# Fitting a helical minibinder to a PIN family toxin

A protein surface that mixes oily and charged side chains poses a double problem: a binder must cover the nonpolar groups while leaving the charges in contact with water or a suitable partner. The site considered here, on a putative bacterial toxin-antitoxin system toxin component of the PIN family, is such a surface. Binding effects and structures alike are computed here, not measured.

Target sequence: MKVVLDSNIYIAAFSSRGLCSSLFELCLDSTTILISEHIISEVSKNLIKKIKLPADKTNDIIIYLREQCIVKGYKKLSEKVCRDADDDNILALACDNRADYIITGDKDLLVLKKFDLIPIIDPREFWIIIKSKEGNSKNTMN

Starting binder, 68 residues: QKKKYKKLKKLFKKFQKQFQNFIKNNGDNNNDDDDDKFAQKFIANFEDMLKRRVKRLMEKQKKKKQKQ

The predicted pose of the binder on its target:
Amino acid sequence: MKVVLDSNIYIAAFSSRGLCSSLFELCLDSTTILISEHIISEVSKNLIKKIKLPADKTNDIIIYLREQCIVKGYKKLSEKVCRDADDDNILALACDNRADYIITGDKDLLVLKKFDLIPIIDPREFWIIIKSKEGNSKNTMN
Amino acid sequence: QKKKYKKLKKLFKKFQKQFQNFIKNNGDNNNDDDDDKFAQKFIANFEDMLKRRVKRLMEKQKKKKQKQ
Repeated sequence: MKVVLDSNIYIAAFSSRGLCSSLFELCLDSTTILISEHIISEVSKNLIKKIKLPADKTNDIIIYLREQCIVKGYKKLSEKVCRDADDDNILALACDNRADYIITGDKDLLVLKKFDLIPIIDPREFWIIIKSKEGNSKNTMN
Repeated sequence: QKKKYKKLKKLFKKFQKQFQNFIKNNGDNNNDDDDDKFAQKFIANFEDMLKRRVKRLMEKQKKKKQKQ
């Protein structure tokens, strides 16, 4: 299973224990996380500008992402889809690399529901889906 | 993988050492105390997650050896 997480999912996962941190850790064990240089750049910008981390800490977090995720290039979309052009980069990554899910909290992406047959879902919805798949092999009688 | 575990363990130790230096350098910042506390909390949470990942990979290695 191949998944794309938007940059804000990583920031939330690293900022506190909760749904996003649990989801990220589960994805490391059970999925292939696809990441692009664009997503890495957005994470780096958020770490420096919003979280105000020093550059050496930011670099170490980026090294971690590069080692745990699969860095992929992608072909740009032929047309604009989203209000924000940065969101089109998320769609392009997923489409060009045949991701199974796009996980995001961004309502501008979520409103699409799917793109190129790839579901666009929030972290809570994906958590339910992946936990359900773990349970399917344990059907009881009845 | 053993190679992935070794790389992650090295990153954790480097991150842990640098975090101690960060706390020392920013402990007396009187500019905006909430921003420094937010950054310190973020770094601590990431370090804890990194530690959990190192433990998880070590456990997976032990499980694979015992099943073979």

The binder lays two helices across the site, meeting nonpolar target residues such as Phe14, Leu53 and Tyr64, and charged ones such as Glu25, Asp29 and Asp60. Each design makes substitutions in the template, the best binder so far, and is compared with it. Substitutions always refer to the binder.

## Design 1: L8T

Leu8, in the binder's first helix, rests against target Tyr64. Replacing it with threonine gives a predicted gain. Thr8 hydrogen-bonds to target Gln68, while binder Arg53 now packs against Tyr64. The small hydroxyl-bearing side chain probably supplies a polar partner without leaving the ring uncovered. This design becomes the template.

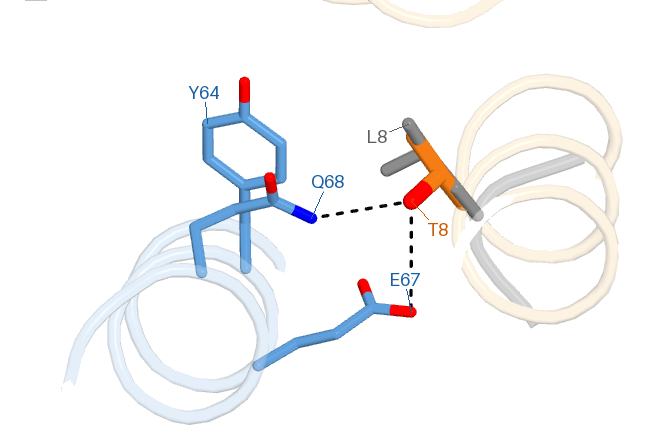
L8T near target Tyr64, Glu67 and Gln68, with the old side chain gray, the new one orange and target residues blue. Only one of the repeated predictions is pictured each time, with dashes for its possible hydrogen bonds; a bond that most other predictions lack is treated as absent in the text.

## Design 2: L50A

Leu50, in the second helix, also lies against target Tyr64. With alanine here, computed binding goes down sharply. Ala50 still touches the ring, but a lone methyl group presumably covers too little of it. Leucine stays.

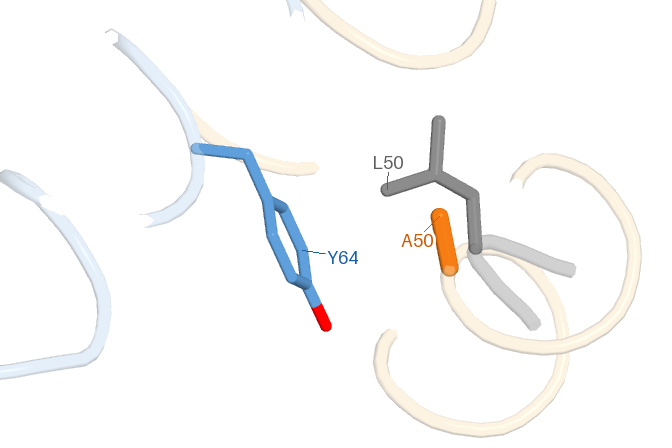
L50A beside target Tyr64.

## Design 3: L50V + K60R

Valine replaces Leu50 against target Tyr64, and arginine replaces Lys60, which forms a salt bridge with target Asp29. The pair is computed to be unfavorable. Both new residues keep those contacts, but binder Leu11 loses target Asp60 and binder Phe15 loses target Lys57. Shorter valine may change how the helices sit, although the arginine cannot be ruled out.

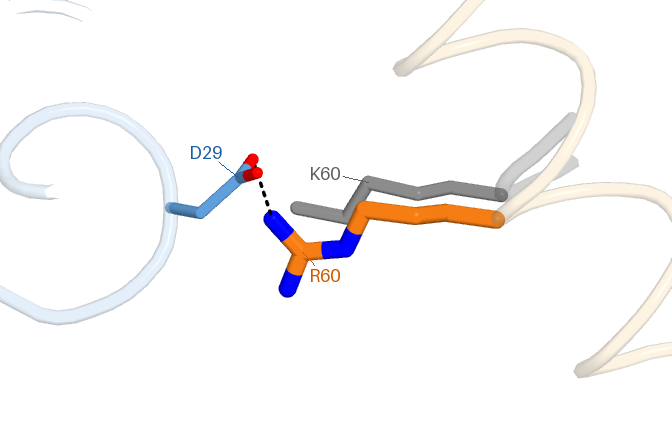
K60R beside target Asp29.

## Design 4: K7H + A39D

Binder Lys7 leans on target Glu67, while Ala39 only grazes target Ile51, Lys52 and Leu53. This variant is less likely to bind, by the model. His7 adds a hydrogen bond to Glu67, but Asp39 finds no partner, and binder Asp35 loses target Lys52. A carboxylate beside nonpolar groups could be costly, though neither substitution is tested alone.

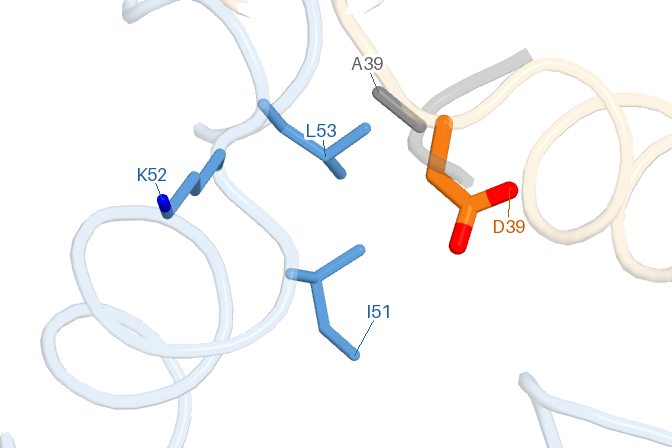
A39D near target Ile51, Lys52 and Leu53.

## Design 5: R52M

Binder Arg52 forms a salt bridge with target Glu25 but also lies against the like-charged target Arg17. Methionine brings a predicted loss. The bridge disappears, Met52 scarcely reaches Arg17, and binder Met49 leaves target Ala13 and Ser21. The arginine's favorable contacts apparently outweigh the repulsion.

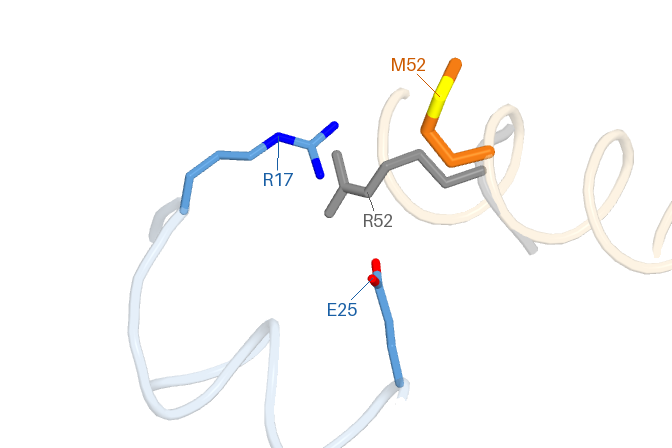
R52M near target Arg17 and Glu25.

## Design 6: L11Y + R53Y

Binder Leu11 packs against target Asp60, Ile63 and Tyr64. Binder Arg53 touches target Leu28 and Tyr64, pairs with Asp29 and hydrogen-bonds to Gln68. With tyrosine at both positions, the predicted loss is large, and no reliable bound structure emerges. Tyrosine cannot replace arginine's charge, which may matter, but either substitution could be responsible.

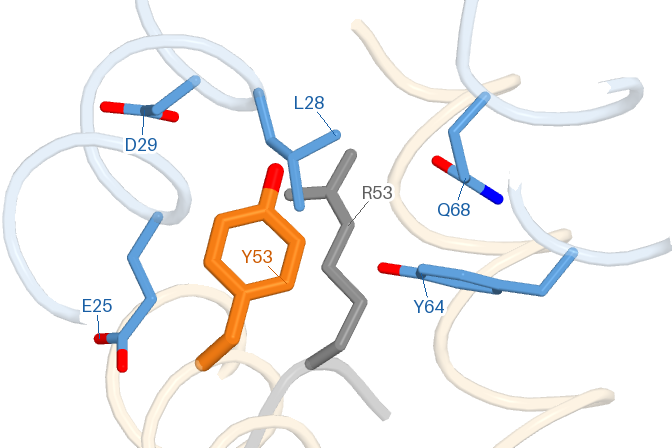
R53Y with target Glu25, Leu28, Asp29, Tyr64 and Gln68.

## Design 7: L11F

Phenylalanine alone now replaces Leu11 against target Asp60, Ile63 and Tyr64. Computed binding is essentially unchanged. Phe11 keeps Asp60 and Tyr64, while binder Thr8 and Lys14 lose their respective bonds to target Gln68 and Asp60. The ring's packing may offset those losses. The template retains leucine.

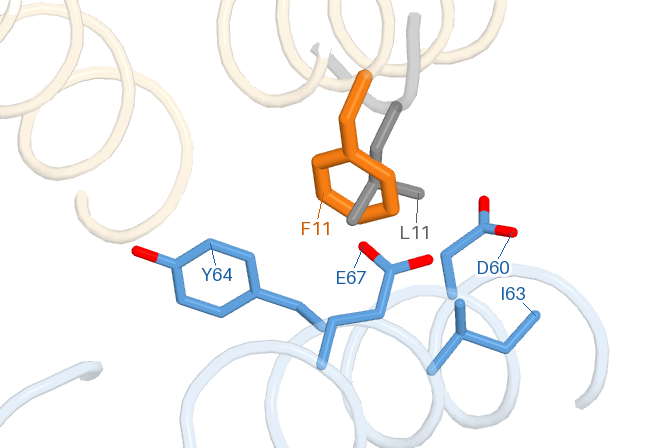
L11F with target Asp60, Ile63, Tyr64 and Glu67.

## Design 8: T8H + R56K

Binder Thr8 hydrogen-bonds to target Gln68, and Arg56 both packs and pairs with target Asp29. Computed binding goes down with histidine and lysine in their places. His8 turns to target Tyr64, forming a hydrogen bond there instead, while Lys56 keeps the salt bridge without the packing. Either change may explain the result.

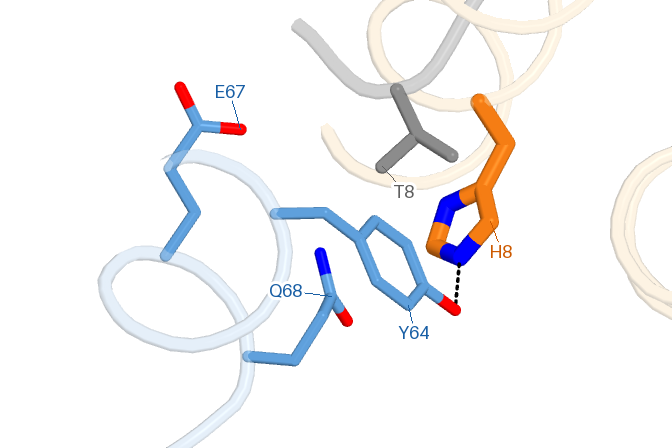
T8H near target Tyr64, Glu67 and Gln68.

## Design 9: L11E + I43V

Leu11 covers target Asp60, Ile63 and Tyr64, while binder Ile43 sits on target Leu53 and Lys57. These substitutions give a predicted loss. Glu11 makes no stable contact, plausibly because Asp60 repels it, and the shorter Val43 hardly reaches its neighbors. Both give up packing, so their effects cannot be separated.

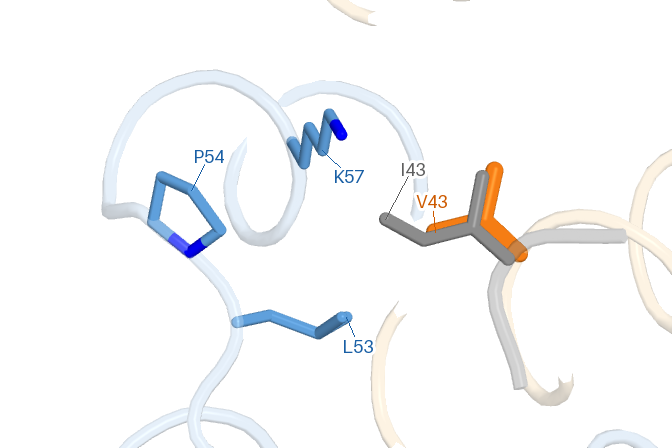
I43V near target Leu53, Pro54 and Lys57.

## Design 10: I43M

Methionine takes Ile43's place against target Leu53 and Lys57. The substitution is computed to be about neutral. Met43 keeps both contacts, although binder Phe15 loses its backbone hydrogen bond with target Lys57. A flexible nonpolar chain seems to serve as well as a branched one, and the template is unchanged.

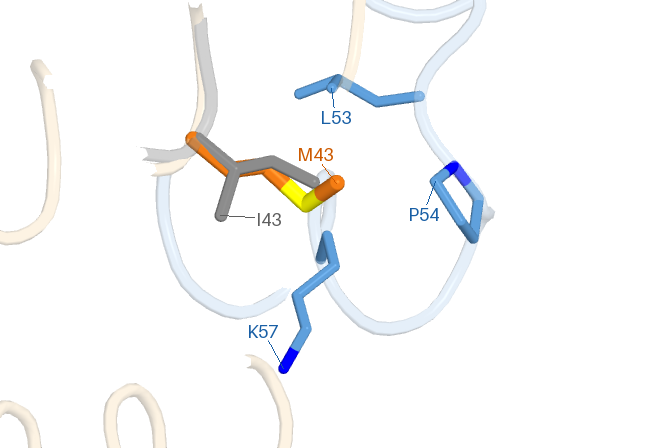
I43M near target Leu53, Pro54 and Lys57.

## Design 11: L11F + M49K

Phenylalanine again replaces Leu11 beside target Asp60, Ile63 and Tyr64. Lysine replaces Met49, which nestles among target Ala13, Phe14, Ser21 and Phe24. The result is much less likely to bind, by the model. Lys49 hydrogen-bonds to target Ser21 and the backbone of Ala13 and Ser16, but loses Phe24. Because L11F alone is neutral, suspicion falls on the lysine: those bonds probably cannot repay the cost of pulling a charge out of water.

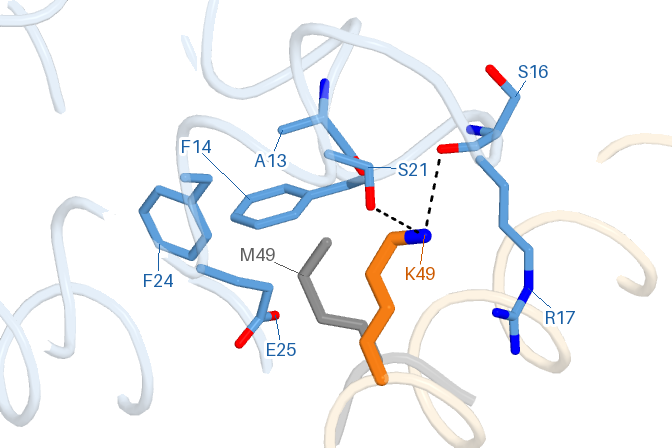
M49K among target Ala13, Phe14, Ser16, Arg17, Ser21, Phe24 and Glu25.

## Design 12: R53G + R56N

Both binder arginines form salt bridges with target Asp29, and Arg53 also reaches target Leu28, Tyr64 and Gln68. Computed binding falls steeply with glycine and asparagine, and the binder cannot be placed with confidence. Lost charge pairing is a likely cause, and glycine may also loosen the helix.

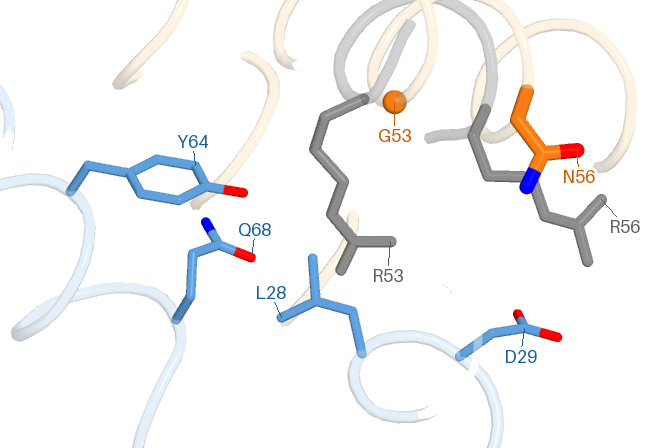
R53G + R56N with target Leu28, Asp29, Tyr64 and Gln68.

## Design 13: F46Y + L50Q

Binder Phe46 packs among target Phe14, Ile61 and Tyr64, with Leu50 against the same tyrosine. The combination is computed to be strongly unfavorable, leaving the binding position uncertain. Each substitution brings a polar group to a largely nonpolar patch, where it may lack a hydrogen-bond partner.

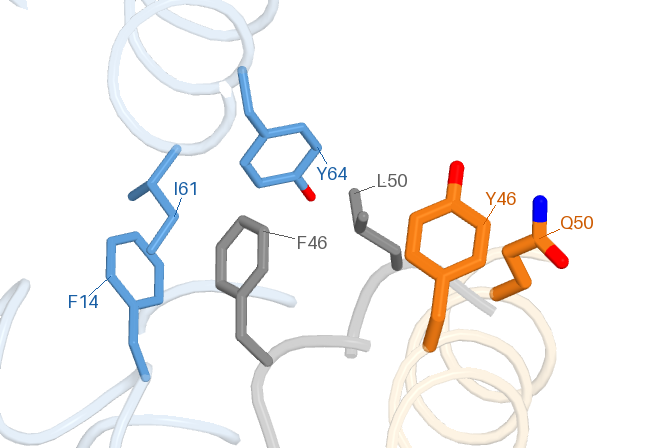
F46Y + L50Q, laid onto the template's pose, with target Phe14, Ile61 and Tyr64.

## Design 14: F42D + I43L

Binder Phe42 is surrounded by target Phe14, Ser15, Leu47, Ile51 and Leu53, and adjacent Ile43 touches target Leu53 and Lys57. A large predicted loss follows, with no dependable model of the complex. Aspartate in an oily hollow is the chemically likelier cause, although the leucine is not tested separately.

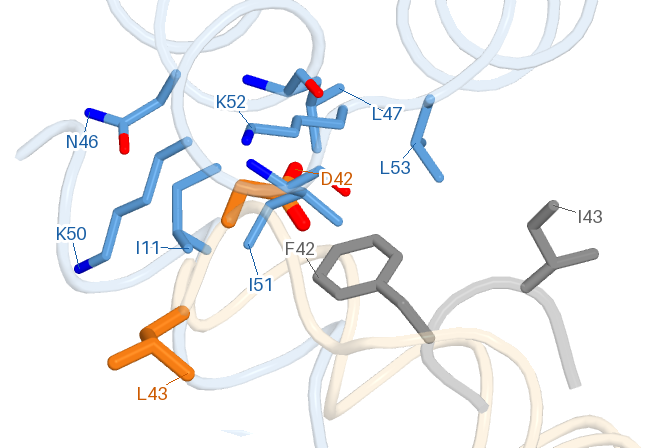
F42D + I43L, laid onto the template's pose, with target Ile11, Asn46, Leu47, Lys50, Ile51, Lys52 and Leu53.

## Design 15: K4L + I43M

In the template, Lys4 only brushes target Glu67 and Gln68, while Ile43 rests on target Leu53 and Lys57. Computed binding goes up. Leu4 remains peripheral, and Met43 keeps isoleucine's partners. Since I43M alone is neutral, the benefit seems to require Leu4, alone or in combination. The contacts do not explain it, though leucine may stabilize the first helix. Both substitutions enter the template.

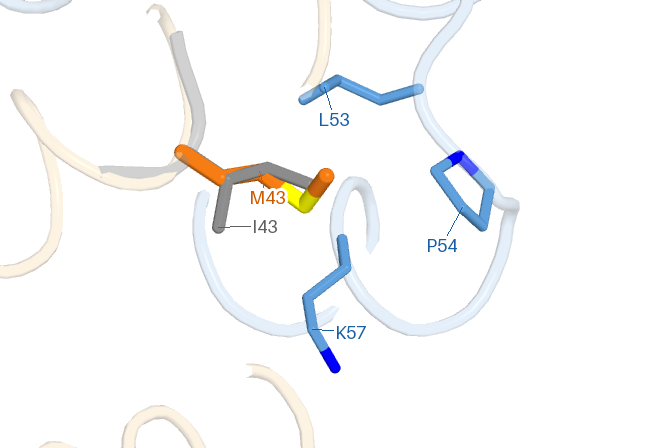
I43M with target Leu53, Pro54 and Lys57.

## Design 16: L4K + F46Y

Leu4, at the fringe near target Glu67 and Gln68, reverts to lysine, and Phe46 gains a hydroxyl amid target Phe14, Ile61 and Tyr64. The predicted loss is large. Lys4 touches Gln68 and Tyr46 keeps its neighbors, but binder Leu11 and Phe15 lose target Asp60. The reversion alone would simply recreate design 10, so the further drop points to Tyr46, whose hydroxyl is probably poorly accommodated.

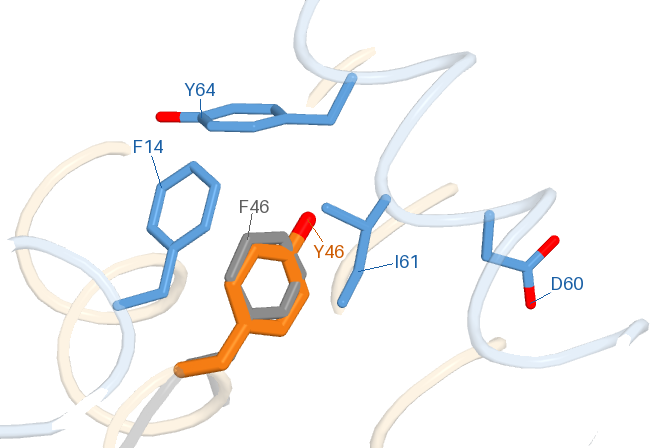
F46Y among target Phe14, Asp60, Ile61 and Tyr64.

## Design 17: F42L + L50I

Leucine replaces Phe42 in the hollow lined by target Phe14, Ser15, Leu47, Ile51 and Leu53, and isoleucine replaces Leu50 on target Tyr64. The variant is about as likely to bind as the template, by the model. Both residues preserve their contacts, suggesting that nonpolar bulk matters more here than exact shape. Neither is carried forward.

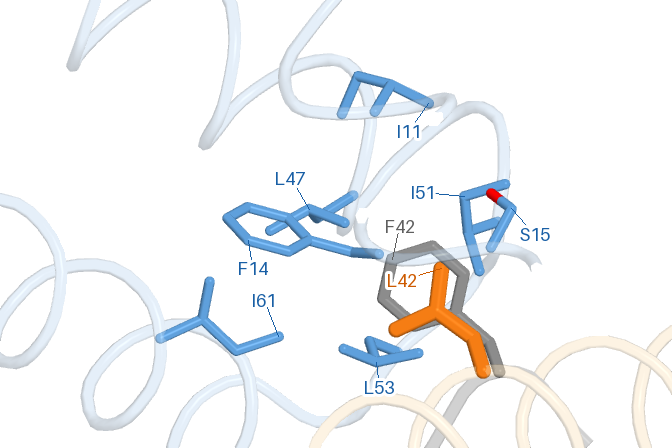
F42L among target Ile11, Phe14, Ser15, Leu47, Ile51, Leu53 and Ile61.

## Design 18: F38Q

Binder Phe38 lies against target Ile51. With glutamine, computed binding holds roughly steady. Gln38 keeps that contact and hydrogen-bonds to the backbone of target Lys50, perhaps compensating for the missing ring. The template keeps phenylalanine.

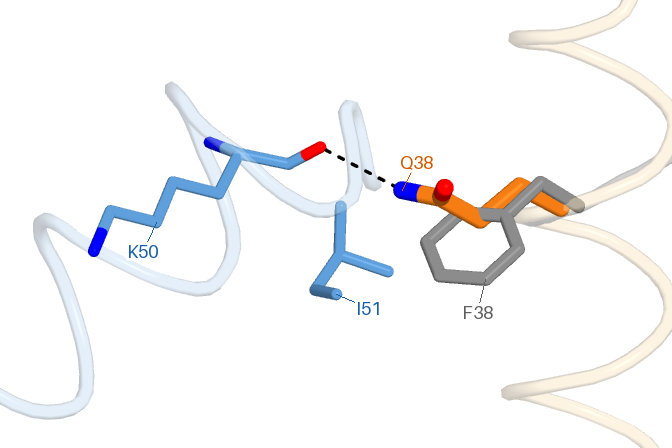
F38Q beside target Lys50 and Ile51.

## Design 19: Q18S + F22W

Binder Gln18 makes only glancing contact with target Asp56, Lys57 and Asp60, while Phe22 rests on target Pro54. The pair is computed to be favorable. Ser18 hydrogen-bonds to Asp56 and Lys57 and packs against the latter. Trp22 stays on Pro54, which binder Met43 now also touches. The short serine and broad indole may seat this end of the helix more closely, but their contributions are not separated. Both are kept.

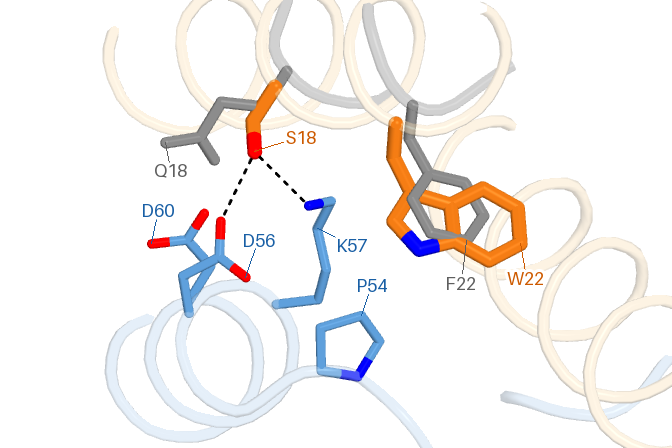
Q18S + F22W with target Pro54, Asp56, Lys57 and Asp60.

## The resulting binder

Design 19 is the best overall, combining K4L + L8T + Q18S + F22W + I43M. It shows a large predicted gain over the starting binder, and its interface is modelled with confidence.

Final sequence: QKKLYKKTKKLFKKFQKSFQNWIKNNGDNNNDDDDDKFAQKFMANFEDMLKRRVKRLMEKQKKKKQKQ

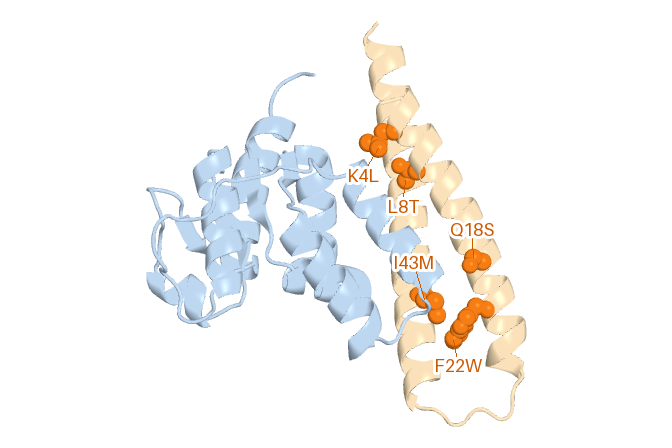
The whole final complex, with the target pale blue, the binder pale orange and side chains that differ from the start as orange spheres.

## What the predictions favor

The predictions favor a nonpolar center on the second helix. Binder position 42 suits phenylalanine or leucine, 43 isoleucine or methionine, 46 phenylalanine, 49 methionine, and 50 leucine or isoleucine. Together they cover the target surface around Phe14, Phe24, Leu53, Ile61 and Tyr64. Leucine or phenylalanine at binder position 11 extends this cover.

Around that center, the favored binder keeps Arg52 opposite target Glu25, and Arg53, Arg56 and Lys60 around target Asp29. Its first helix offers small hydroxyl side chains: Thr8 for target Gln68 and, together with Trp22 on target Pro54, Ser18 for target Asp56 and Lys57. Leucine is preferred at position 4 for uncertain reasons, while position 38 tolerates a polar residue.

The predictions argue against putting charges or hydroxyls into the nonpolar center, shrinking Leu50, or removing the arginines that meet the target's acids. An added hydrogen bond is no guarantee of better computed binding, especially when it comes with a buried charge.